Scientist: The target is the regulatory protein RecX from Bacteroidota: MENHEQNVQQAYSKMAQLCSRSEQCSADIRKKILTYEIVDEIVDEIIEKLIAEKYIDDERFARAYVNDKFRFNKWGRVKMRFYLRQKGLSDATIEKGLEKIDEEKYIKVLVKIMKDKAKTIKNKDRFTKMGQIIRYTQGRGFEPELIHRHMNEVLD

The starting design is a 73-residue minibinder: MLSEEELEEIYKEYEKVWFVYSVLYMLKEALKEKGENEAAEKVKKILEVLQPLIEDMYDYLAFNGFKDFEYDR

This is the structural model for those sequences.
Amino acid sequence: MENHEQNVQQAYSKMAQLCSRSEQCSADIRKKILTYEIVDEIVDEIIEKLIAEKYIDDERFARAYVNDKFRFNKWGRVKMRFYLRQKGLSDATIEKGLEKIDEEKYIKVLVKIMKDKAKTIKNKDRFTKMGQIIRYTQGRGFEPELIHRHMNEVLD
Amino acid sequence: MLSEEELEEIYKEYEKVWFVYSVLYMLKEALKEKGENEAAEKVKKILEVLQPLIEDMYDYLAFNGFKDFEYDR
Repeated sequence: MENHEQNVQQAYSKMAQLCSRSEQCSADIRKKILTYEIVDEIVDEIIEKLIAEKYIDDERFARAYVNDKFRFNKWGRVKMRFYLRQKGLSDATIEKGLEKIDEEKYIKVLVKIMKDKAKTIKNKDRFTKMGQIIRYTQGRGFEPELIHRHMNEVLD
Repeated sequence: MLSEEELEEIYKEYEKVWFVYSVLYMLKEALKEKGENEAAEKVKKILEVLQPLIEDMYDYLAFNGFKDFEYDR
């Protein structure tokens, strides 16, 4: 009983410290607590406390994740949505994070990615070049409508 | 988990759906240029249905480890 209470206090303190240093989603924190040999009901209580104290906020996590992956990795929303789903976030939470991306900046990044890819394609007809650009941007998780909307300006 | 060969087969179907999307997009633009705005709007509605299908197929391929979709490092 006393050793279990010490484990609970150590897990809580460590998780609060981690959350203070960087955004954490609730599923990742639950996974980390599993190393402390704490029964599931108490793990739930620790997570609820961390949420109540605002150490954990999955919507805030989604916004930070989206900002990081868009700014530094140049991912499209389809790819970011996939990985956020794998982290156990609800679709409603994910969409709130994705909607924070400035649409004009998003399109500028997409067009730049398309133009940079187009420059690497040599001695190909227009349709082959278009297909290669589409394949590249689909793999980075960009939406079909946006890719097609901007294709002519990229090919010209 | 699917084999690499099975994933490549599913990716070929995914590319076919993208091809259909591209053809319909070009049709929509051609209709708009001809002033056939009601017909173009109908094609636009079809595209709006196809886009979530494409996104679901992306998720399926990514979940099964298709090699052309990079994972976070």

Where do they meet?

Colleague: The binder's first helix lies against target residues R135, Q138, P144, E145 and H148. Its second helix reaches from P144 across G139 and G141 to V78, K79, F82 and R85, and its tail loop adds further contacts. All structures here are predictions, and the binding outcomes are computed from them, not measured. Each variant is compared with the template, the best design so far.

Scientist: Would Y11Q, in the first helix, be a gain or a loss for binding?

Colleague: A predicted loss. The tyrosine hydrogen-bonds to the target's R135 and Q138, while the shorter glutamine only grazes R135. Binder residues Y14 and W18 pick up bonds to Q138, but apparently these don't compensate.

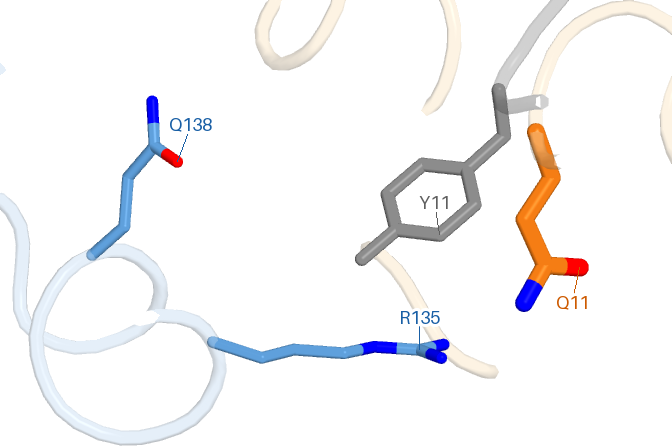
Y11Q near target R135 and Q138, with the old side chain gray, the new one orange and target residues blue. Dashes in these pictures mark polar contacts in a single prediction; only those that persist from model to model count as bonds in the text.

Scientist: Can I order Q51L without worrying about losing binding?

Colleague: No, predicted binding drops sharply. Q51, in the second helix, rests on the target's P144 and hydrogen-bonds to the E145 backbone. With leucine, the model finds no reliable placement for the binder. Leucine's side chain cannot make that bond, which may be the cause.

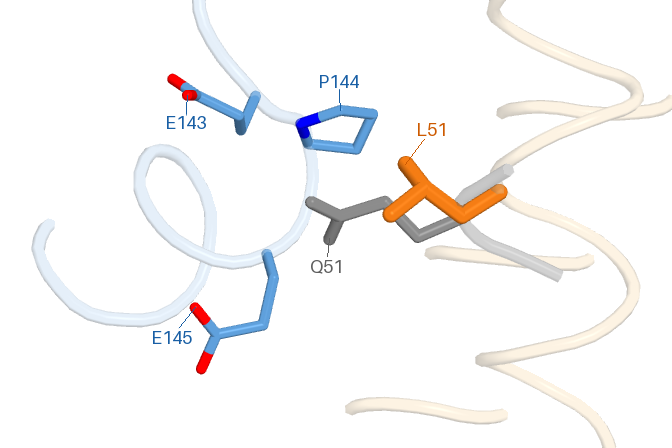
Q51L beside target E143, P144 and E145.

Scientist: What is the expected binding outcome of Q51N?

Colleague: Probably diminished binding. Asparagine keeps the amide but is one carbon shorter. It loses the bond to the target's E145 and hardly reaches P144, suggesting that this position needs length as well as polarity.

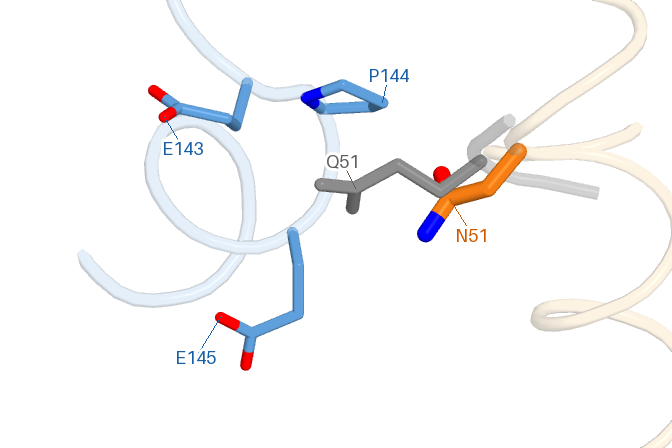
Q51N with target E143, P144 and E145.

Scientist: Is Y25A, in the first helix, affinity-enhancing, affinity-reducing or neutral?

Colleague: Strongly affinity-reducing, by prediction. The tyrosine ring lies against the target's H148, and with alanine no trustworthy complex emerges. A methyl group presumably cannot replace the broad contact between the rings.

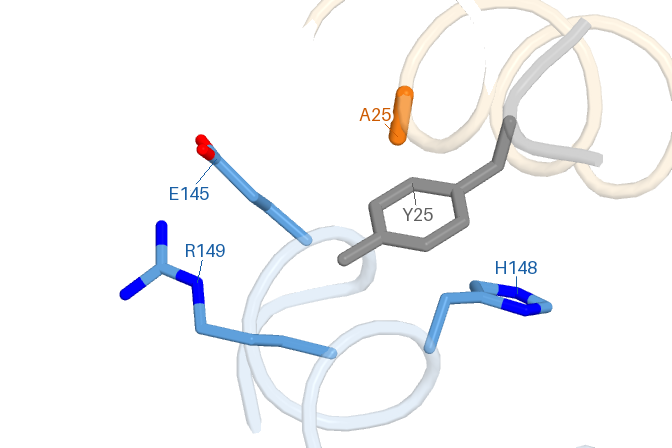
Y25A near target E145, H148 and R149.

Scientist: Could D59G give the binder a tighter hold?

Colleague: No, the modelled hold stays similar. D59, in the second helix, touches the target's F82 and forms a salt bridge with R85. Glycine gives up the bridge and most of the packing. Surface salt bridges compete with water, so this one may contribute little.

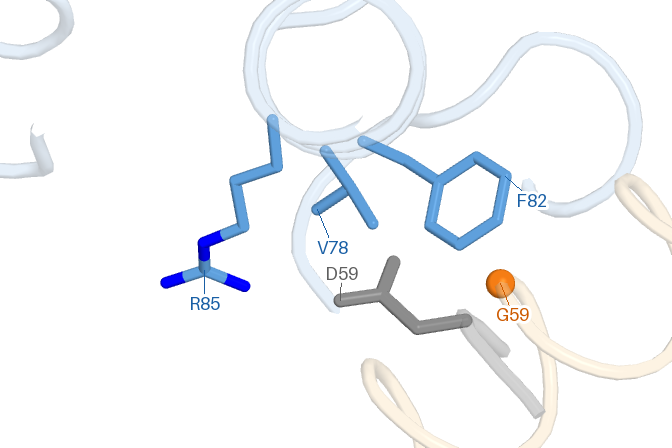
D59G alongside target V78, F82 and R85.

Scientist: Is E55Q, in the same helix, a gain or a loss?

Colleague: A large loss in the prediction. Glutamate and glutamine both sit against the target's V78, so the local contact doesn't explain it. The binder's Q51 does lose its bond to the target's E145 backbone, which may contribute.

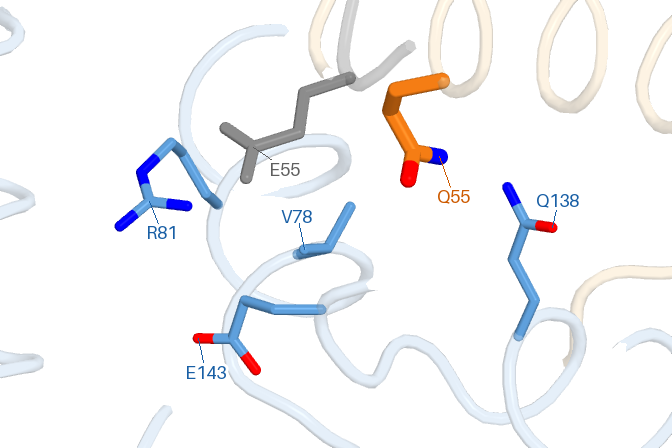
E55Q among target V78, R81, Q138 and E143.

Scientist: Can I order E70A, in the tail loop, and keep the binding?

Colleague: No, binding likely drops. E70 only brushes the target's K79 and Y83, and alanine makes no consistent contact. However, the binder's Y58 also comes away from the target's V78 and K79. The acidic side chain may help keep this region settled near the lysine.

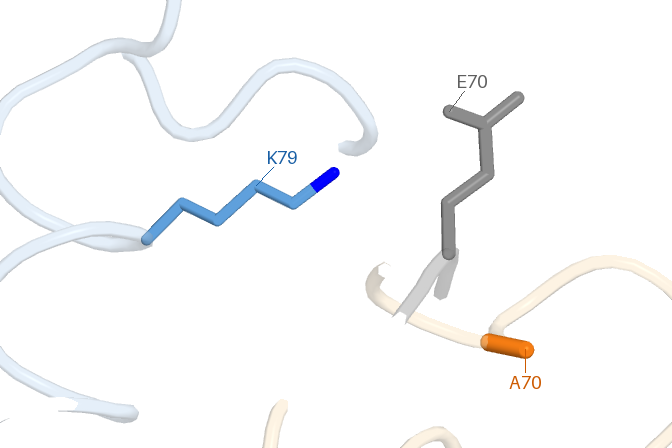
E70A near target K79.

Scientist: What should I expect from Y58L?

Colleague: Probably weaker binding. This second-helix tyrosine covers the target's V78, K79, G139 and G141 and hydrogen-bonds to the G139 backbone. Leucine contacts F82 instead, and binder residues Y21 and Q51 lose their bonds to the target's E145. Glycines leave the backbone exposed, a surface that likely suits a flat ring better than a branched chain.

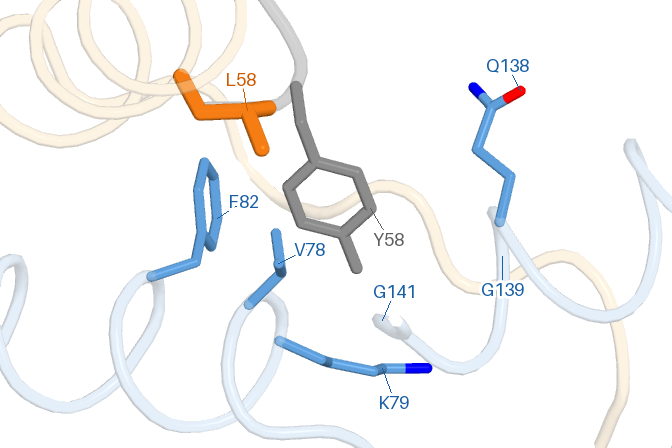
Y58L with target V78, K79, F82, Q138, G139 and G141.

Scientist: How would you classify the E55I variant?

Colleague: Affinity-enhancing, according to the model, so it becomes the template. Isoleucine meets the target's V78 just as glutamate did, but offers a wholly nonpolar surface to that nonpolar partner. Since glutamine fared badly, the benefit seems to come from hydrophobic character, beyond simply removing the charge.

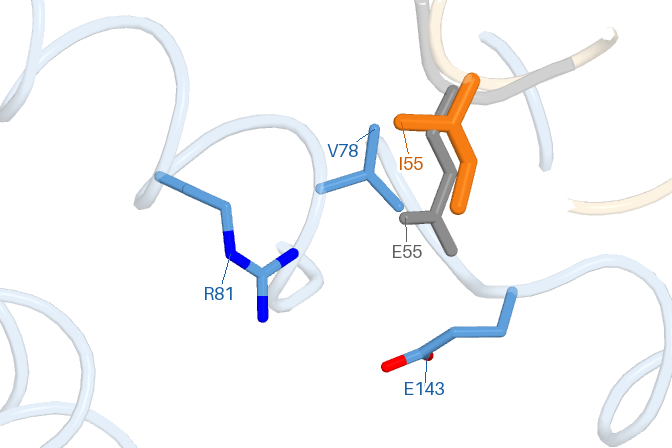
E55I beside target V78, R81 and E143.

Scientist: Could A62L tighten the hold on the target?

Colleague: Yes, a tighter hold is predicted, and the template now carries E55I/A62L. Both residues contact the target's F82 from the second helix, but leucine can probably cover more of the ring. Relative to the E55I design, the binder's Y58 also gains packing on the target's G139 and G141 and a bond to the G139 backbone.

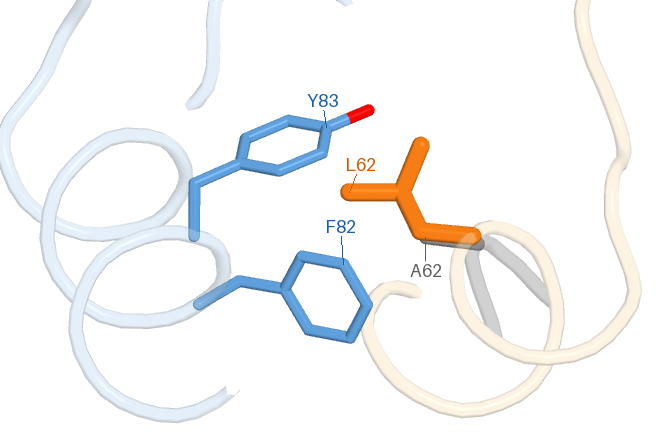
A62L next to target F82 and Y83.

Scientist: Would W18K be a gain or a loss?

Colleague: Neither one, in the prediction. This first-helix tryptophan spans the target's I134, Q138, P144, I147 and H148, whereas lysine retains only Q138. Binder residues Y14 and S22 lose some packing too. The contacts don't explain the tolerance, but the large ring appears less important than it looks.

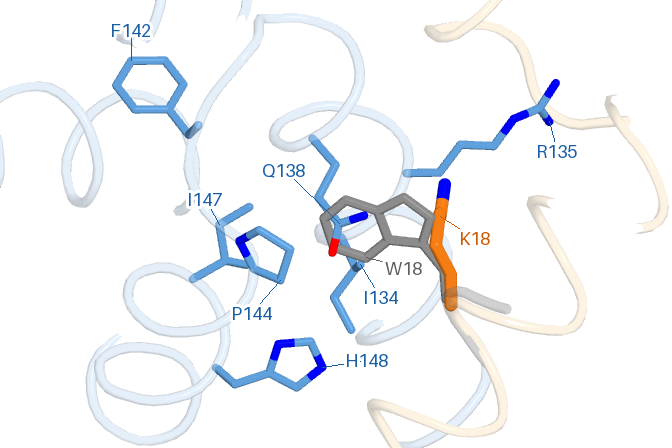
W18K amid target I134, Q138, P144, I147 and H148.

Scientist: Can I order I55V without risking the binding?

Colleague: Yes, binding should hold steady in the model. Valine is smaller but still branched and nonpolar, and it keeps the contact with the target's V78. That fits a preference for a hydrophobic side chain here. With no clear improvement, the template keeps isoleucine.

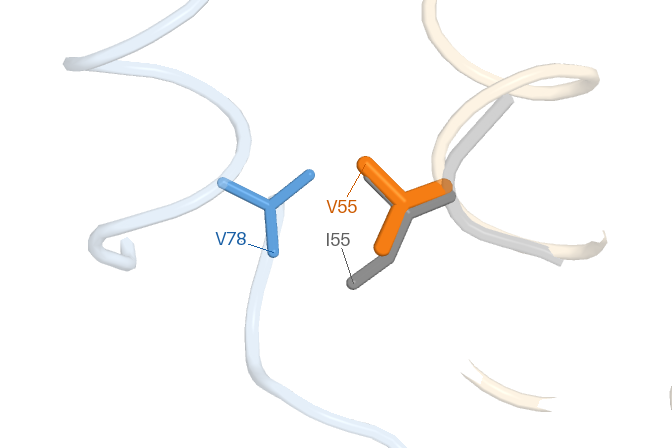
I55V against target V78.

Scientist: What is the expected outcome of F63L, in the second helix?

Colleague: Probably unchanged binding. Leucine rests on the target's F82 as phenylalanine did, so nonpolar contact seems sufficient without an aromatic ring.

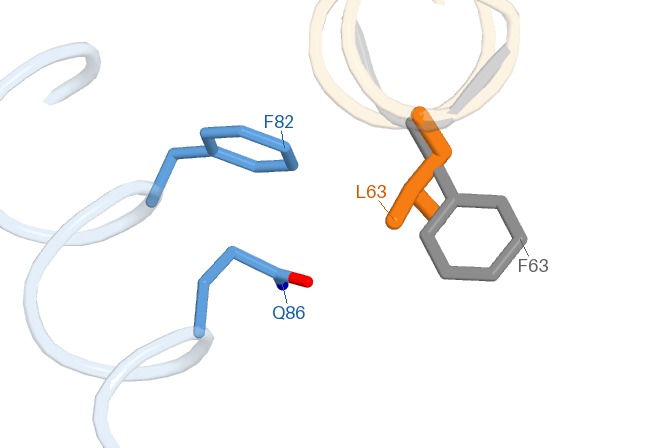
F63L near target F82 and Q86.

Scientist: Does Y58N enhance affinity, reduce it or leave it alone?

Colleague: It is predicted to reduce affinity. Asparagine merely skims the target's V78 and Q138, giving up tyrosine's packing and its bond to G139. As with leucine, the likely problem is the missing ring, and a small polar group doesn't make up for it.

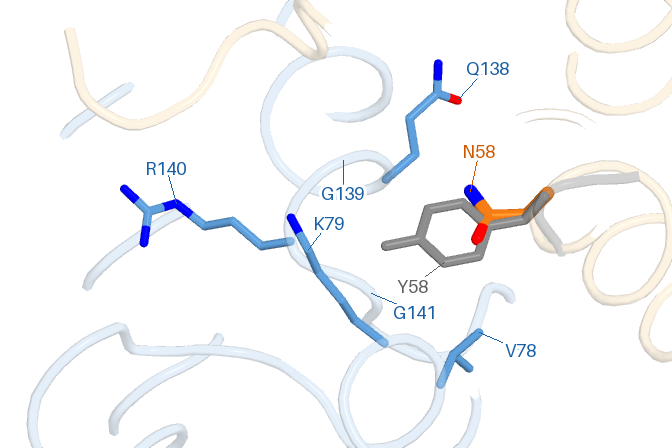
Y58N with target V78, K79, Q138, G139 and G141.

Scientist: Could Y21W, in the first helix, strengthen the grip?

Colleague: No, the computed grip stays about the same. Tryptophan lies on the target's P144, E145 and H148 as tyrosine does, though without the hydrogen bond to the E145 backbone. Either aromatic seems able to cover this patch.

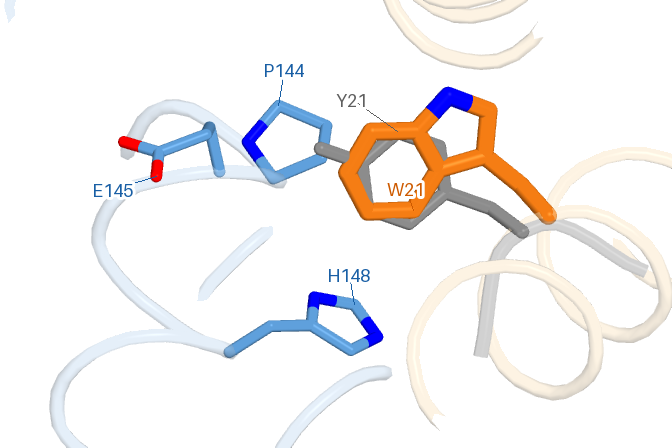
Y21W against target P144, E145 and H148.

Scientist: Is Y71G a gain or a loss?

Colleague: The prediction says neither. In the template, this tail tyrosine leans on the target's Y136, G139 and R140. Glycine loses that packing but bonds to R140 through its own backbone. The flexible loop may be trading one interaction for another.

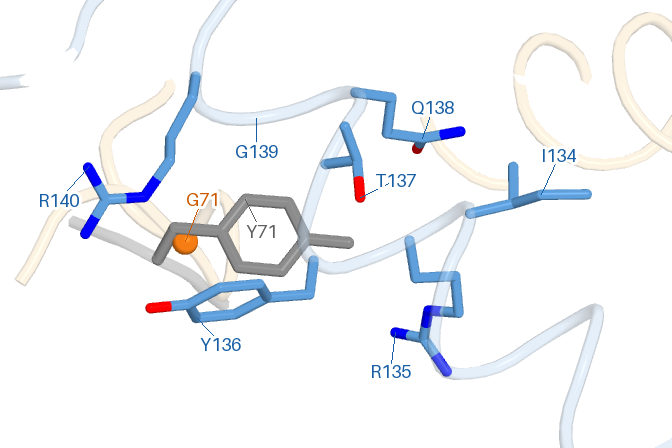
Y71G near target Y136, G139 and R140.

Scientist: Is D59N safe to order as far as binding goes?

Colleague: Yes, predicted binding holds steady. Asparagine stays against the target's F82, but being uncharged, it cannot form the salt bridge with R85. Together with the glycine variant, this suggests the bridge is dispensable.

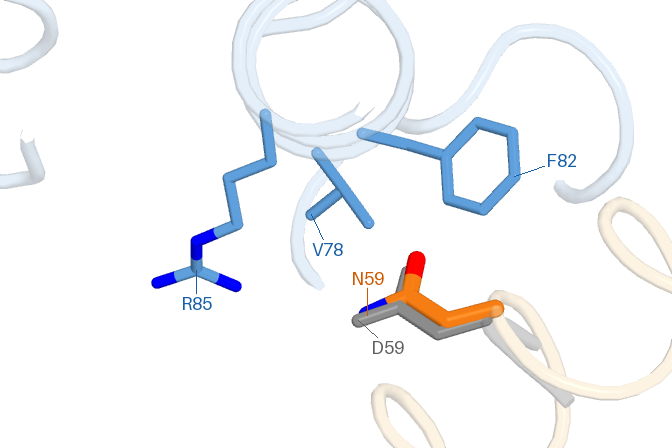
D59N beside target V78, F82 and R85.

Scientist: What binding outcome is expected for Y58F?

Colleague: Probably no change. Phenylalanine lacks the hydroxyl and loses the bond to the target's G139, yet still covers V78, K79, G139 and G141. Leucine and asparagine both did worse at this position, so the ring appears to matter more than the hydrogen bond.

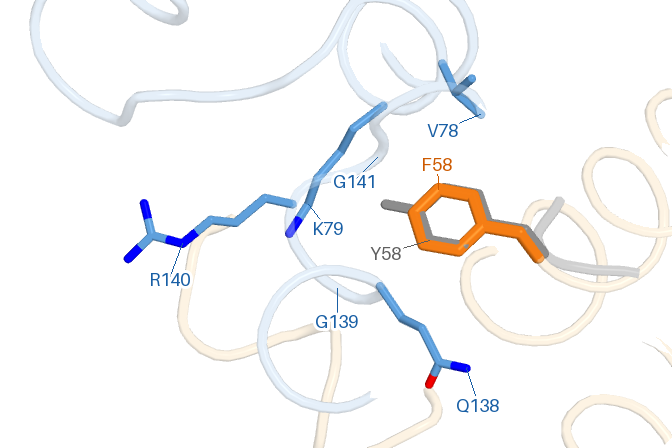
Y58F over target V78, K79, G139 and G141.

Scientist: How do you classify W18T?

Colleague: As affinity-enhancing in the prediction, and it joins the template. Threonine gives up tryptophan's broad packing and hydrogen-bonds to the target's Q138. The binder's Y14 also switches from packing to bonding with Q138, and its F63 reaches the target's Q86, although its Y21 loses the bond to E145. Lysine only touched Q138 and was neutral, so a compact hydrogen-bonding residue may suit this spot. With several contacts shifting, that remains an inference.

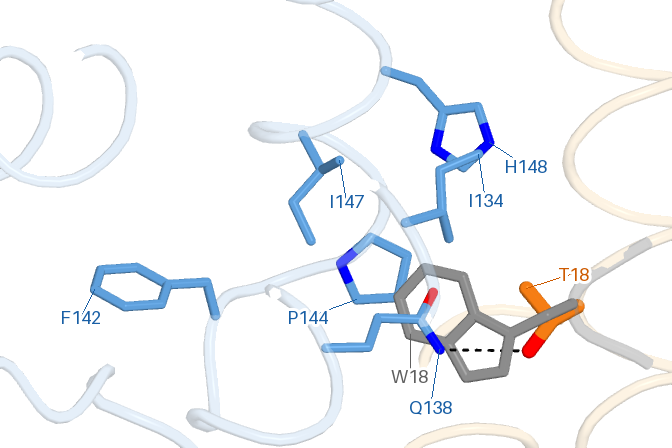
W18T with target I134, Q138, P144, I147 and H148.

Scientist: Which design comes out best overall?

Colleague: The one carrying W18T/E55I/A62L: MLSEEELEEIYKEYEKVTFVYSVLYMLKEALKEKGENEAAEKVKKILEVLQPLIIDMYDYLLFNGFKDFEYDR

Its predicted binding is far better than that of the starting design, and its interface is modelled with confidence. Binder residues F19 and M26 also contact the target's F127, with M26 reaching M130, though neither was mutated.

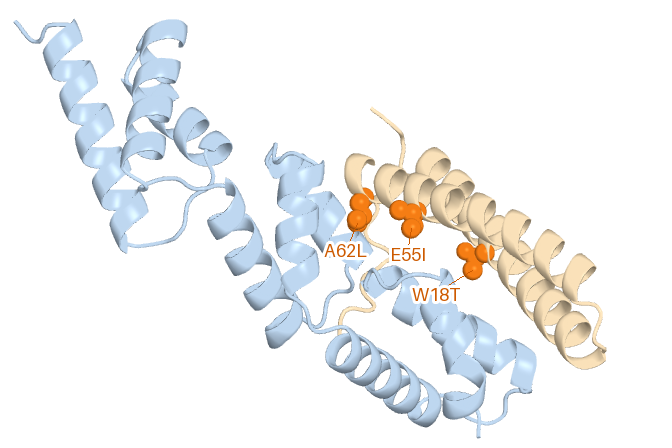
The whole final complex, with the target pale blue, the binder pale orange and the side chains that differ from the start as orange spheres.

Scientist: So what does this target want from a binder?

Colleague: The predictions favor nonpolar cover for the target's V78 and F82, with isoleucine or valine at binder position 55 and leucine at 62. They favor an aromatic ring at 58, over the target's G139 and G141, and tyrosine at 25, against H148. Polar contacts seem to need the right reach: glutamine at binder position 51 for the target's E145 backbone, and threonine at 18 for Q138. The binder's Y11 and E70 also did better than their replacements.

There appears to be more freedom at binder positions 21, 59, 63 and 71, where the mutations tried were neutral. The predictions argue against losing the ring at 25 or 58, putting leucine or asparagine at 51, and placing glutamine at 55.